The target is an NlpC/P60 domain-containing protein from an Actinomycetes bacterium.

Target sequence: MATRQQEVDKALTLRRQIKSTYEQLQRKLVTAQGVAQTHGTGRDGKAALAWGMKFVGSGANYDGLCLGFVDDAYAPPGGRMPTAIAQWYRTKSAGVAHPKNRNPPVGAQVFWWSGNPAKHVAIYAGGGMVLTTGAEGGRVGLVTMEHLDGYGPYLGWADAYYG
Starting binder sequence: MLEMYYIRVFDPEEDEYLHLSVYISDDKIVMVVFPEDNPKGVKVRQFKSEEELIKVLSKILSKSTEVEVKVQ

In silico complex, binder last:
């Protein structure tokens, strides 16, 4: 059997290999696809996700406030809409929405026609994952896009547009 | 700052592909796992340190016969 030190050394080697490979791919992603564009925000999509990660498993203050959470993550100086569906329609009017497209860039706003009159919005976190209110226990959390398909029809994704 | 890693592995004991999404930020270290055949079956795990993450990730990878770094 491998010793504990041998298993730690193997894990560190794998971690470095994974990190090195991802750093090369991230450089390509920045040049080829990148993070979703933002308009009139205080944070870009990657920074918005980093901010939102603070609330995974503990974000009680955002229960029922899907757009409020997303807005706070992007920290726009103004231009907040009253509902997720109003934000969706604004992104369509601004020409930055991509209806029905299921391949969003990291940091995009992603929308569902949920049963709630305000509908639903989350932040695309890559890998098929979304950062959303109303996840496990009603808190902010990471779930798949397929999980949110259970809320209702997927509308599409858009740039974070606030003016 | 946020590091994001997306990994697809094959677990031969369970005969299934798993998708791992790893998020490392200043405040949180999170790994999400879901089966390719059941993407609603998400399991989320938080870690207190990168060392704890690496121990768990190493265990998963050591069981796997196929490892693919995903582009996203």
């Amino acid at each position: 059997m491998a010793t504990r030190q041998q298993e730690v050394d193997k894990a560190l080697t794998l971690r470095r290999q994974i990190k090195s490979t991802y750093e090369q791919l991230q450089r390509k992603l920045v040049t080829a696809q990148g993070v979703a564009q933002t308009h009139g925000t205080g944070r870009d999509g990657k920074a918005a996700l980093a901010w939102g990660m603070k609330f995974v498993g503990s974000g009680a203050n955002y229960d029922g406030l899907c757009l409020g959470f997303v807005d706070d993550a992007y920290a726009p100086p103004g231009g907040r809409m009253p509902t997720a569906i109003a934000q969706w329609y604004r992104t369509k009017s601004a020409g930055v929405a991509h209806p029905k497209n299921r391949n969003p860039p990291v940091g995009a706003q992603v929308f569902w026609w949920s049963g709630n009159p305000a509908k639903h919005v989350a932040i695309y976190a890559g890998g098929g994952m979304v950062l959303t209110t109303g996840a496990e226990g009603g808190r902010v959390g990471l779930v798949t896009m397929e999980h949110l398909d259970g809320y209702g029809p997927y509308l599409g994704w858009a740039d974070a547009y606030y003016g | 700052m946020l590091e994001m890693y997306y990994i697809r592995v094959f677990d031969p004991e369970e005969d299934e592909y798993l998708h791992l999404s790893v998020y490392i930020s200043d405040d949180k270290i999170v790994m999400v796992v879901f089966p390719e055949d059941n993407p609603k079956g998400v399991k989320v795990r938080q870690f207190k340190s990168e060392e704890e993450l690496i121990k768990v990730l190493s265990k998963i990878l050591s069981k796997s016969t196929e490892v693919e770094v995903k582009v996203q």

The structures are modelled, and every effect on binding given here comes from a computational interface score; nothing was measured in an experiment.

## Round 1: Y6→H + I24→S + K70→H + V71→I

Y6→H + I24→S + K70→H + V71→I is predicted to bind worse than the starting design, which stays the best so far. On strand 1, Y6 rests against the target's Y22, G126 and G127, and its side chain hydrogen-bonds to the backbone of A125. H6 keeps only the two glycines. On strand 5, I71 loses V71's packing against L25 and L29, while H70 gains V30. S24 loses a faint contact with R15. Histidine is smaller and more polar than tyrosine, which may contribute, but the four mutations can't be separated.

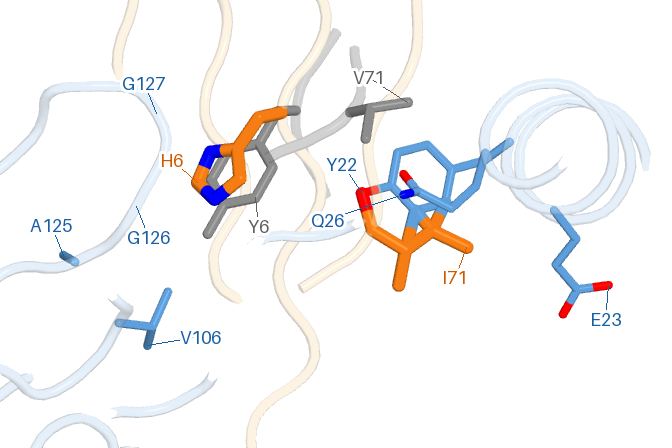
Close-up of Y6→H and V71→I near the target's Y22, E23, Q26, V106, A125, G126 and G127, with the old side chains gray, the new ones orange and the target's residues blue. Throughout, dashed lines are the polar contacts of just the one model drawn; the discussion ignores those that don't recur across predictions.

## Round 2: E3→R + D27→E

The pair E3→R + D27→E is superior by the score and becomes the best design so far. That is surprising at strand 1, where E3 forms salt bridges with the target's R15 and K19; R3 gives them up and only grazes Y22. In a loop, E27 stays against K54, as D27 did. The swapped residues' own contacts don't explain the gain. The pose also shifts, and Y6 trades Y22 for Q33 and A125, which may be part of the answer.

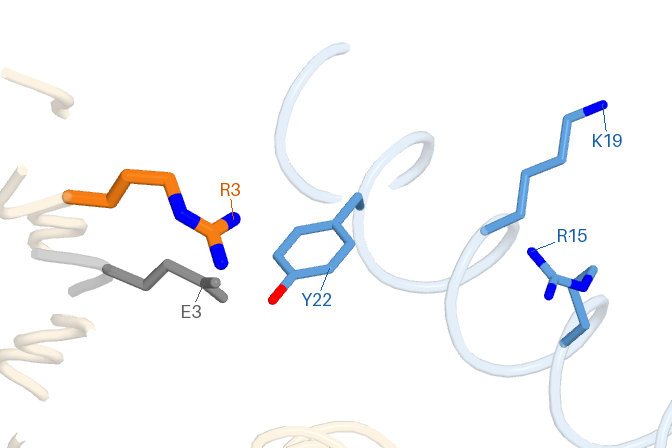
Close-up of E3→R with the target's R15, K19 and Y22.

## Round 3: E50→Y

E50→Y is computed to be strongly unfavorable, so the best design so far is unchanged. E50, on helix 1, lies against the target's Y22 and hydrogen-bonds to it. With tyrosine there, the model no longer places the binder with any confidence, so there are no new contacts to read. Tyrosine lacks glutamate's negative charge and is bulkier, and either difference could matter beside Y22.

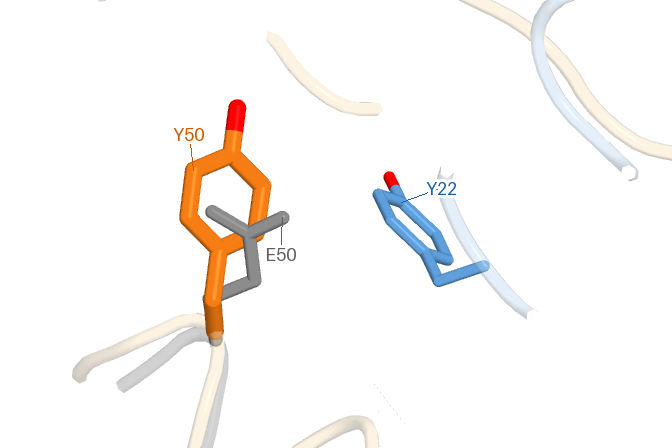
Close-up of E50→Y with the target's Y22.

## Round 4: I24→A

I24→A is predicted to be very damaging, and it is not carried forward. I24 is on strand 2 and makes only marginal contact with the target's Y22. Alanine removes most of that side chain, and the predicted placement becomes unreliable. So light a contact doesn't account for so large a drop, and the model offers no further clue.

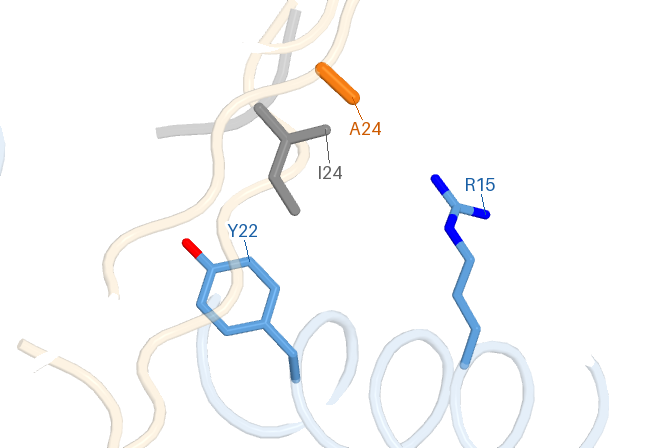
Close-up of I24→A with the target's R15 and Y22.

## Round 5: V32→F

V32→F is disfavored by the calculation, and the best design so far keeps its valine. V32, on strand 3, sits against the target's M129 and L142. F32 still reaches both, but contacts elsewhere change: the binder's K28 leaves the target's K54, L57 leaves T21, and K70 picks up T31. Phenylalanine is much larger than valine, so it may be crowding a snug spot.

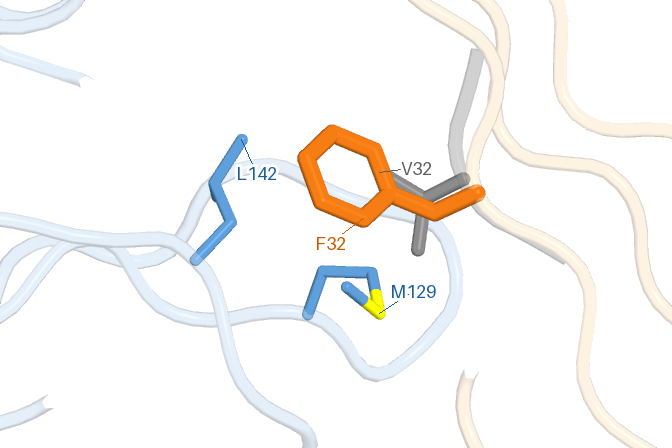
Close-up of V32→F with the target's M129 and L142.

## Round 6: F34→H + V67→A

F34→H + V67→A scores about level with the best design so far, which is retained. F34, on strand 3, covers the target's M129 and T144; H34 keeps only T144, and nearby V42 loses T144 too. On strand 5, A67 still touches the target's K28, as V67 did. Histidine's smaller, more polar ring probably suits M129 less well, yet the pair costs little overall. Neither mutation is tested alone here, so opposing effects could be hidden.

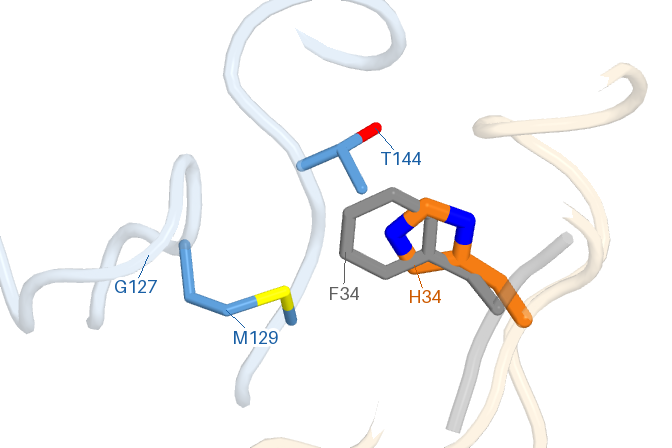
Close-up of F34→H with the target's G127, M129 and T144.

## Round 7: Y6→F

Y6→F is predicted to be advantageous and becomes the best design so far. The change removes a single hydroxyl, and with it the side chain's hydrogen bond to the backbone of the target's A125. F6 still lies against Q33, A125, G126 and G127, and it adds V106. L2 also gains a backbone hydrogen bond to K46. A purely nonpolar ring plausibly suits the neighborhood of V106 better than one carrying a hydroxyl.

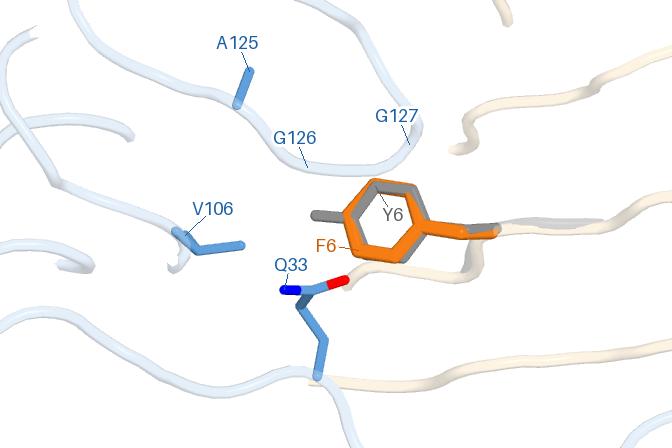
Close-up of Y6→F with the target's Q33, V106, A125, G126 and G127.

## Round 8: I24→L + L57→T

Together, I24→L + L57→T are inferior by the score, and neither is kept. L24 loses I24's slight touch on the target's Y22. On helix 1, L57 skims T21 and L25, while T57 reaches only T21. Further off, L2 loses its hydrogen bond to K46, E51 leaves I18 and L61 leaves Q24. Threonine is smaller and more polar than leucine, which may weaken the helix's hold, but the two effects are not separated.

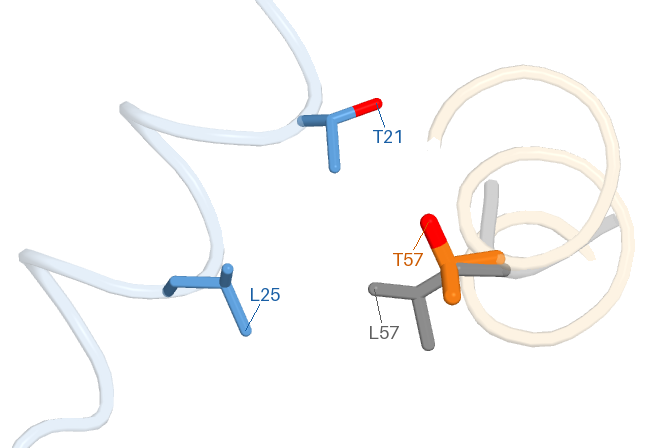
Close-up of L57→T with the target's T21 and L25.

## Round 9: K28→R + E50→F + V67→E + V71→W

K28→R + E50→F + V67→E + V71→W is predicted to bind far worse than the best design so far, which stands. Some contacts improve: R28 hydrogen-bonds to the backbones of the target's K54 and V56, where K28 has only V56, and E67 forms a salt bridge with the target's K28. But F50 loses Y22, W71 loses both L29 and its backbone pairing with Q33, and the pose shifts. Phenylalanine can't replace glutamate's hydrogen bond, one likely cost among several.

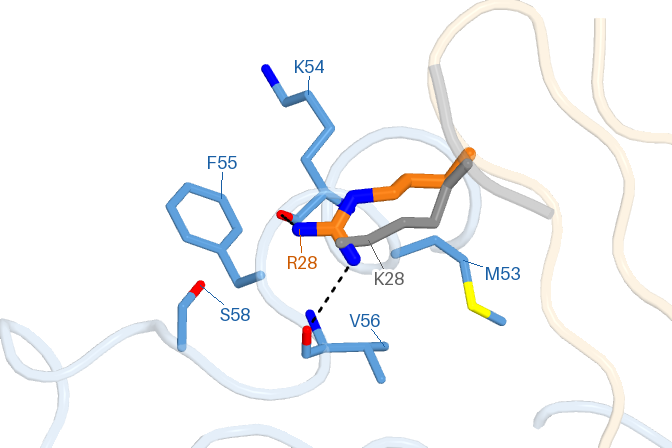
Close-up of K28→R with the target's M53, K54, F55, V56 and S58.

## Round 10: V32→L + V67→A

V32→L + V67→A is computed to be unfavorable, so V32 and V67 remain. L32 keeps the target's M129 and L142, and A67 keeps K28. The visible loss is at F6, which no longer reaches V106. Leucine is larger than valine, so crowding at 32 is again a possible reason, though the pair doesn't isolate it.

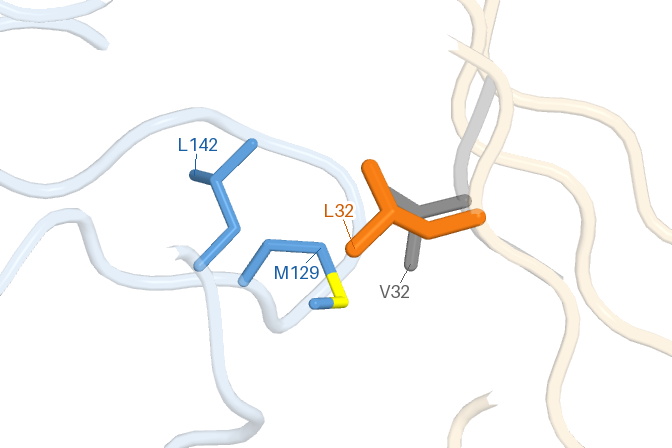
Close-up of V32→L with the target's M129 and L142.

## Round 11: S21→I + K70→Y

S21→I + K70→Y is strongly disfavored by the calculation and is dropped. S21, on strand 2, only skirts the target's G126, G127 and M129, whereas I21 makes firm contact with G127 and M129. Y70, like K70, touches its surroundings lightly. Meanwhile F6 loses Q33 and V106, and V30 loses M53. The extra bulk at 21 may push neighbors out of place, so a local gain need not help the whole.

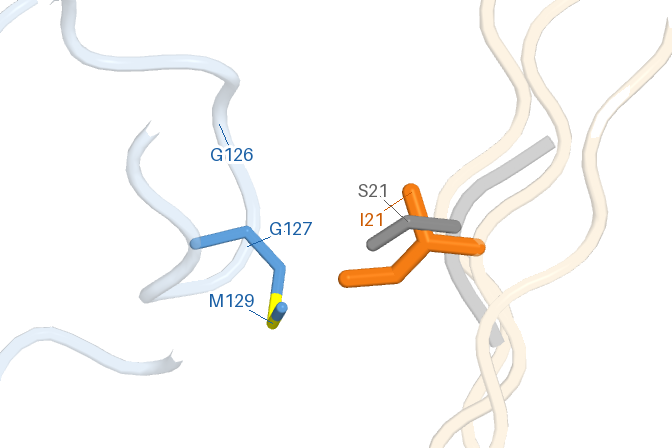
Close-up of S21→I with the target's G126, G127 and M129.

## Round 12: F6→H + P39→Q + S58→G + V69→Q

The set F6→H + P39→Q + S58→G + V69→Q is predicted to be highly damaging; the best design so far is unchanged. H6 holds on to G126 and G127 but loses Q33, V106 and A125. Q39 keeps its backbone hydrogen bond to T144 but not the contact with E146. G58 has no side chain to replace S58's hydrogen bond to Q17. On strand 5, Q69 loses L25 and the backbone pairing with the target's K28 and V30. Polar groups replacing nonpolar ones at 6 and 69 may hurt, but the blame is shared.

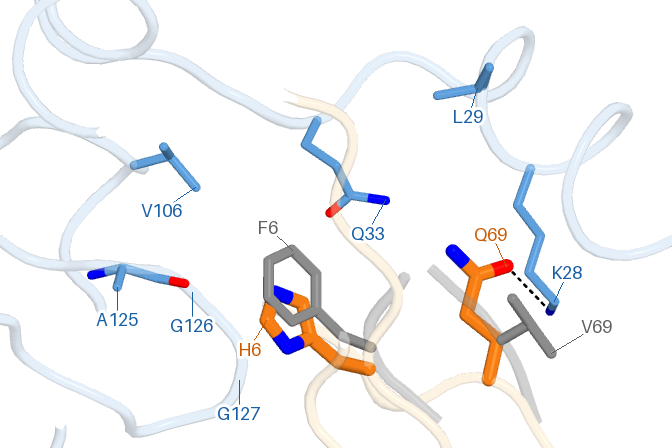
Close-up of F6→H and V69→Q with the target's K28, L29, Q33, V106, A125, G126 and G127.

## Round 13: S21→K + F34→W + K40→S + K70→G

S21→K + F34→W + K40→S + K70→G is predicted to bind far worse, and none of it is carried forward. Before the change, F34 covers the target's M129 and T144, K40 lies against the oppositely charged E146, and S21 and K70 make only light contacts. Afterwards the model has no trustworthy placement. Serine can't supply K40's positive charge, and tryptophan is larger than phenylalanine; either might contribute, but nothing singles one out.

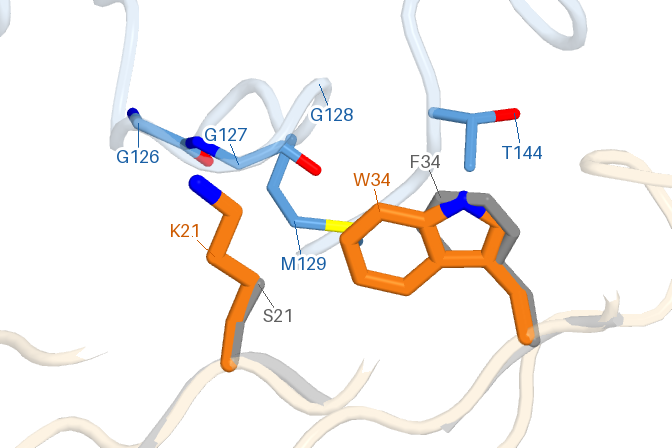
Close-up of F34→W and S21→K, with the variant laid onto the earlier design's pose, and the target's G126, G127, G128, M129 and T144.

## Round 14: V71→I

V71→I alone is predicted to be tolerated, with essentially no change, and the best design so far keeps V71. This strand 5 residue pairs with the target's Q33 through its backbone and rests on L29. I71 does both and also reaches Q26. Isoleucine is only slightly larger and equally nonpolar, so a small effect is unsurprising.

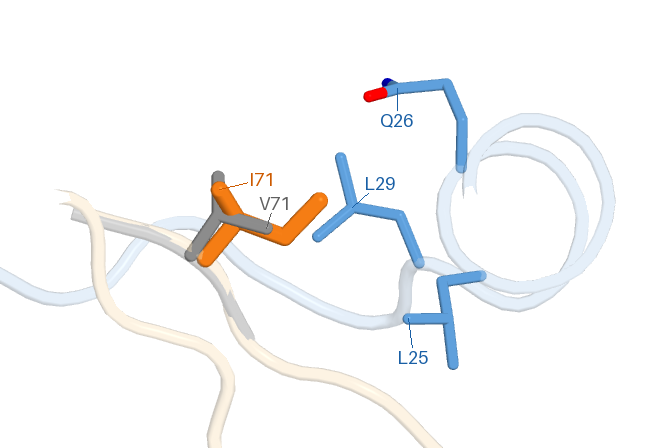
Close-up of V71→I with the target's L25, Q26 and L29.

## Round 15: S21→G + E50→Q + E51→Q + L57→E

S21→G + E50→Q + E51→Q + L57→E is far inferior by the score, and the best design so far stays. Q50 loses Y22, Q51 loses L14 and I18, and E57 swaps its light touches on T21 and L25 for one on R15. The pose shifts, bringing Y23 a hydrogen bond to the backbone of G126 but costing L2 its bond to K46. Glutamine lacks glutamate's charge, which may matter on this helix, though four changes are mixed here.

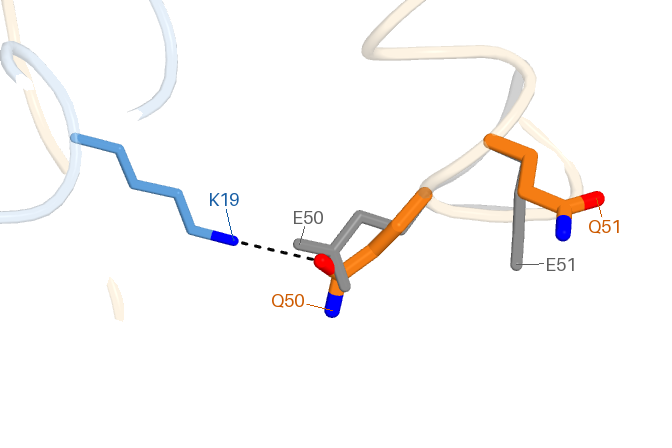
Close-up of E50→Q and E51→Q, with the old binder laid onto the new pose, and the target's K19.

## Round 16: V30→I + F34→Y + V42→A + V71→I

V30→I + F34→Y + V42→A + V71→I is favored by the calculation and becomes the best design so far. Y34 keeps M129 and T144 and adds a side-chain hydrogen bond to the backbone of the target's G127. I30 moves from M53 to V56 and L142, I71 adds Q26, and A42 retreats to a light touch on T144. Tyrosine's hydroxyl offers a polar contact while its ring still covers M129, a plausible contribution. The group doesn't prove it, although V71→I alone changed almost nothing.

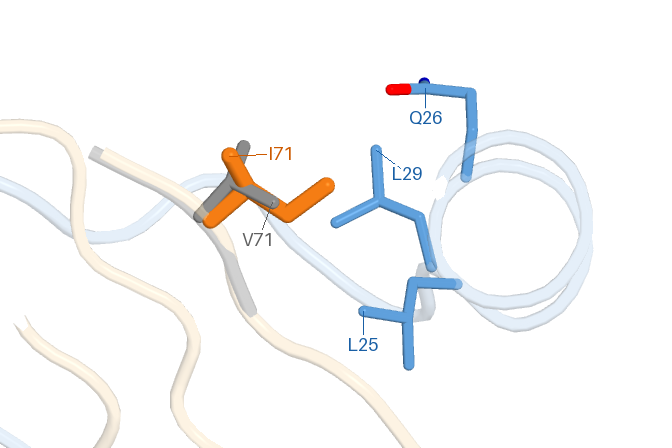
Close-up of V71→I with the target's L25, Q26 and L29.

## Round 17: L2→I + K70→E

L2→I + K70→E comes out roughly even with the best design so far, which is kept. I2, in the N-terminal loop, retains its backbone hydrogen bond to K46 and its contact with A50, exchanging L49 for K46's side chain. E70 hydrogen-bonds to T31 and Q33, which K70 hardly meets. Glutamate can plainly bond to such polar residues, but the contacts don't show why this brings no net gain.

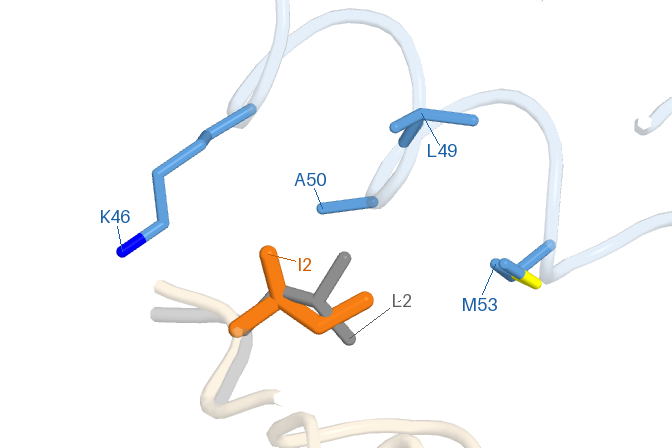
Close-up of L2→I with the target's K46, L49, A50 and M53.

## Round 18: Y34→L

Y34→L is predicted to bind worse, so Y34 stays. L34 still touches T144 but loses M129 and the hydrogen bond to the backbone of G127, and P39 also leaves T144. Leucine has neither a hydroxyl nor an aromatic ring, which probably explains much of the loss.

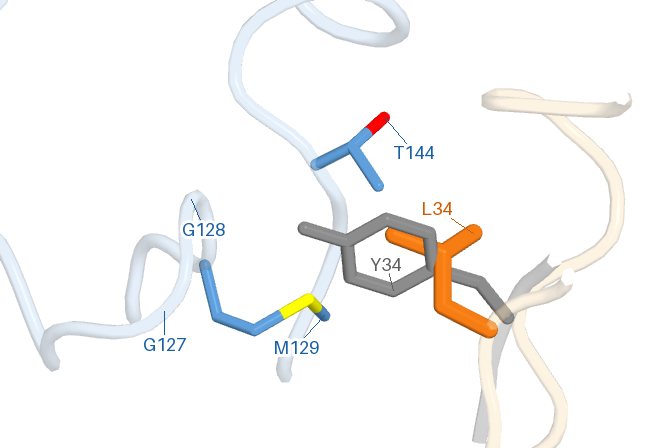
Close-up of Y34→L with the target's G127, G128, M129 and T144.

## The overall best

The best design overall is the one from round 16, carrying E3→R, Y6→F, D27→E, V30→I, F34→Y, V42→A and V71→I. It is predicted to bind far better than the start.

Final binder sequence: MLRMYFIRVFDPEEDEYLHLSVYISDEKIIMVVYPEDNPKGAKVRQFKSEEELIKVLSKILSKSTEVEVKIQ

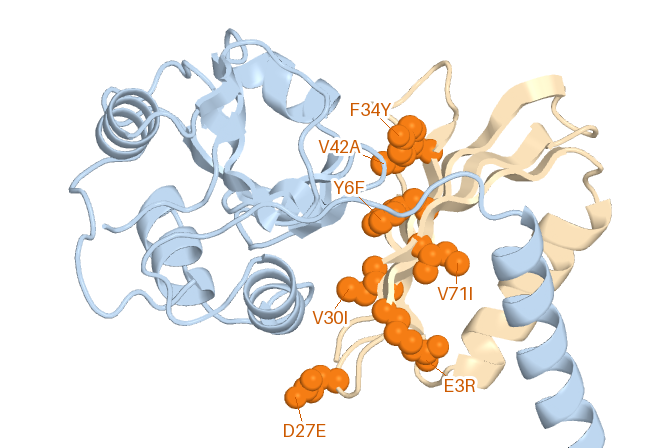
The whole final complex, with the target pale blue, the binder pale orange and the side chains that differ from the start as orange spheres.

## What this target wants from a binder

The predictions favor a nonpolar aromatic ring at position 6, against the target's Q33, V106 and A125 to G127. Phenylalanine beats tyrosine in a direct swap, and histidine appears only in losing groups. At 34, they favor an aromatic ring with a hydroxyl, over M129 and near the backbone of G127: tyrosine beats leucine directly, while its advantage over phenylalanine comes from a group.

Between these, position 32 favors compact valine against M129 and L142. Phenylalanine is worse alone, and leucine is worse alongside another change.

On helix 1, the predictions favor glutamate at 50, beside the target's Y22. Tyrosine is far worse alone, and phenylalanine and glutamine sit in far worse groups. Isoleucine at 24 is also worth keeping, since alanine is far worse, though the contacts don't say why.

Strand 5 runs along the target's K28 to Q33. Valine or isoleucine serves equally at 71, and valine at 69 looks worth keeping. Tryptophan at 71 and glutamine at 69 appear only in losing groups.

Arginine at 3 and glutamate at 27 are favored as a pair, so neither can claim the gain. Serine at 21 is best left alone, with doubt, because every replacement came in a far worse group. Above all, the predictions advise against bulk at 32, loss of the glutamate at 50, and judging a mutation by its new contacts alone.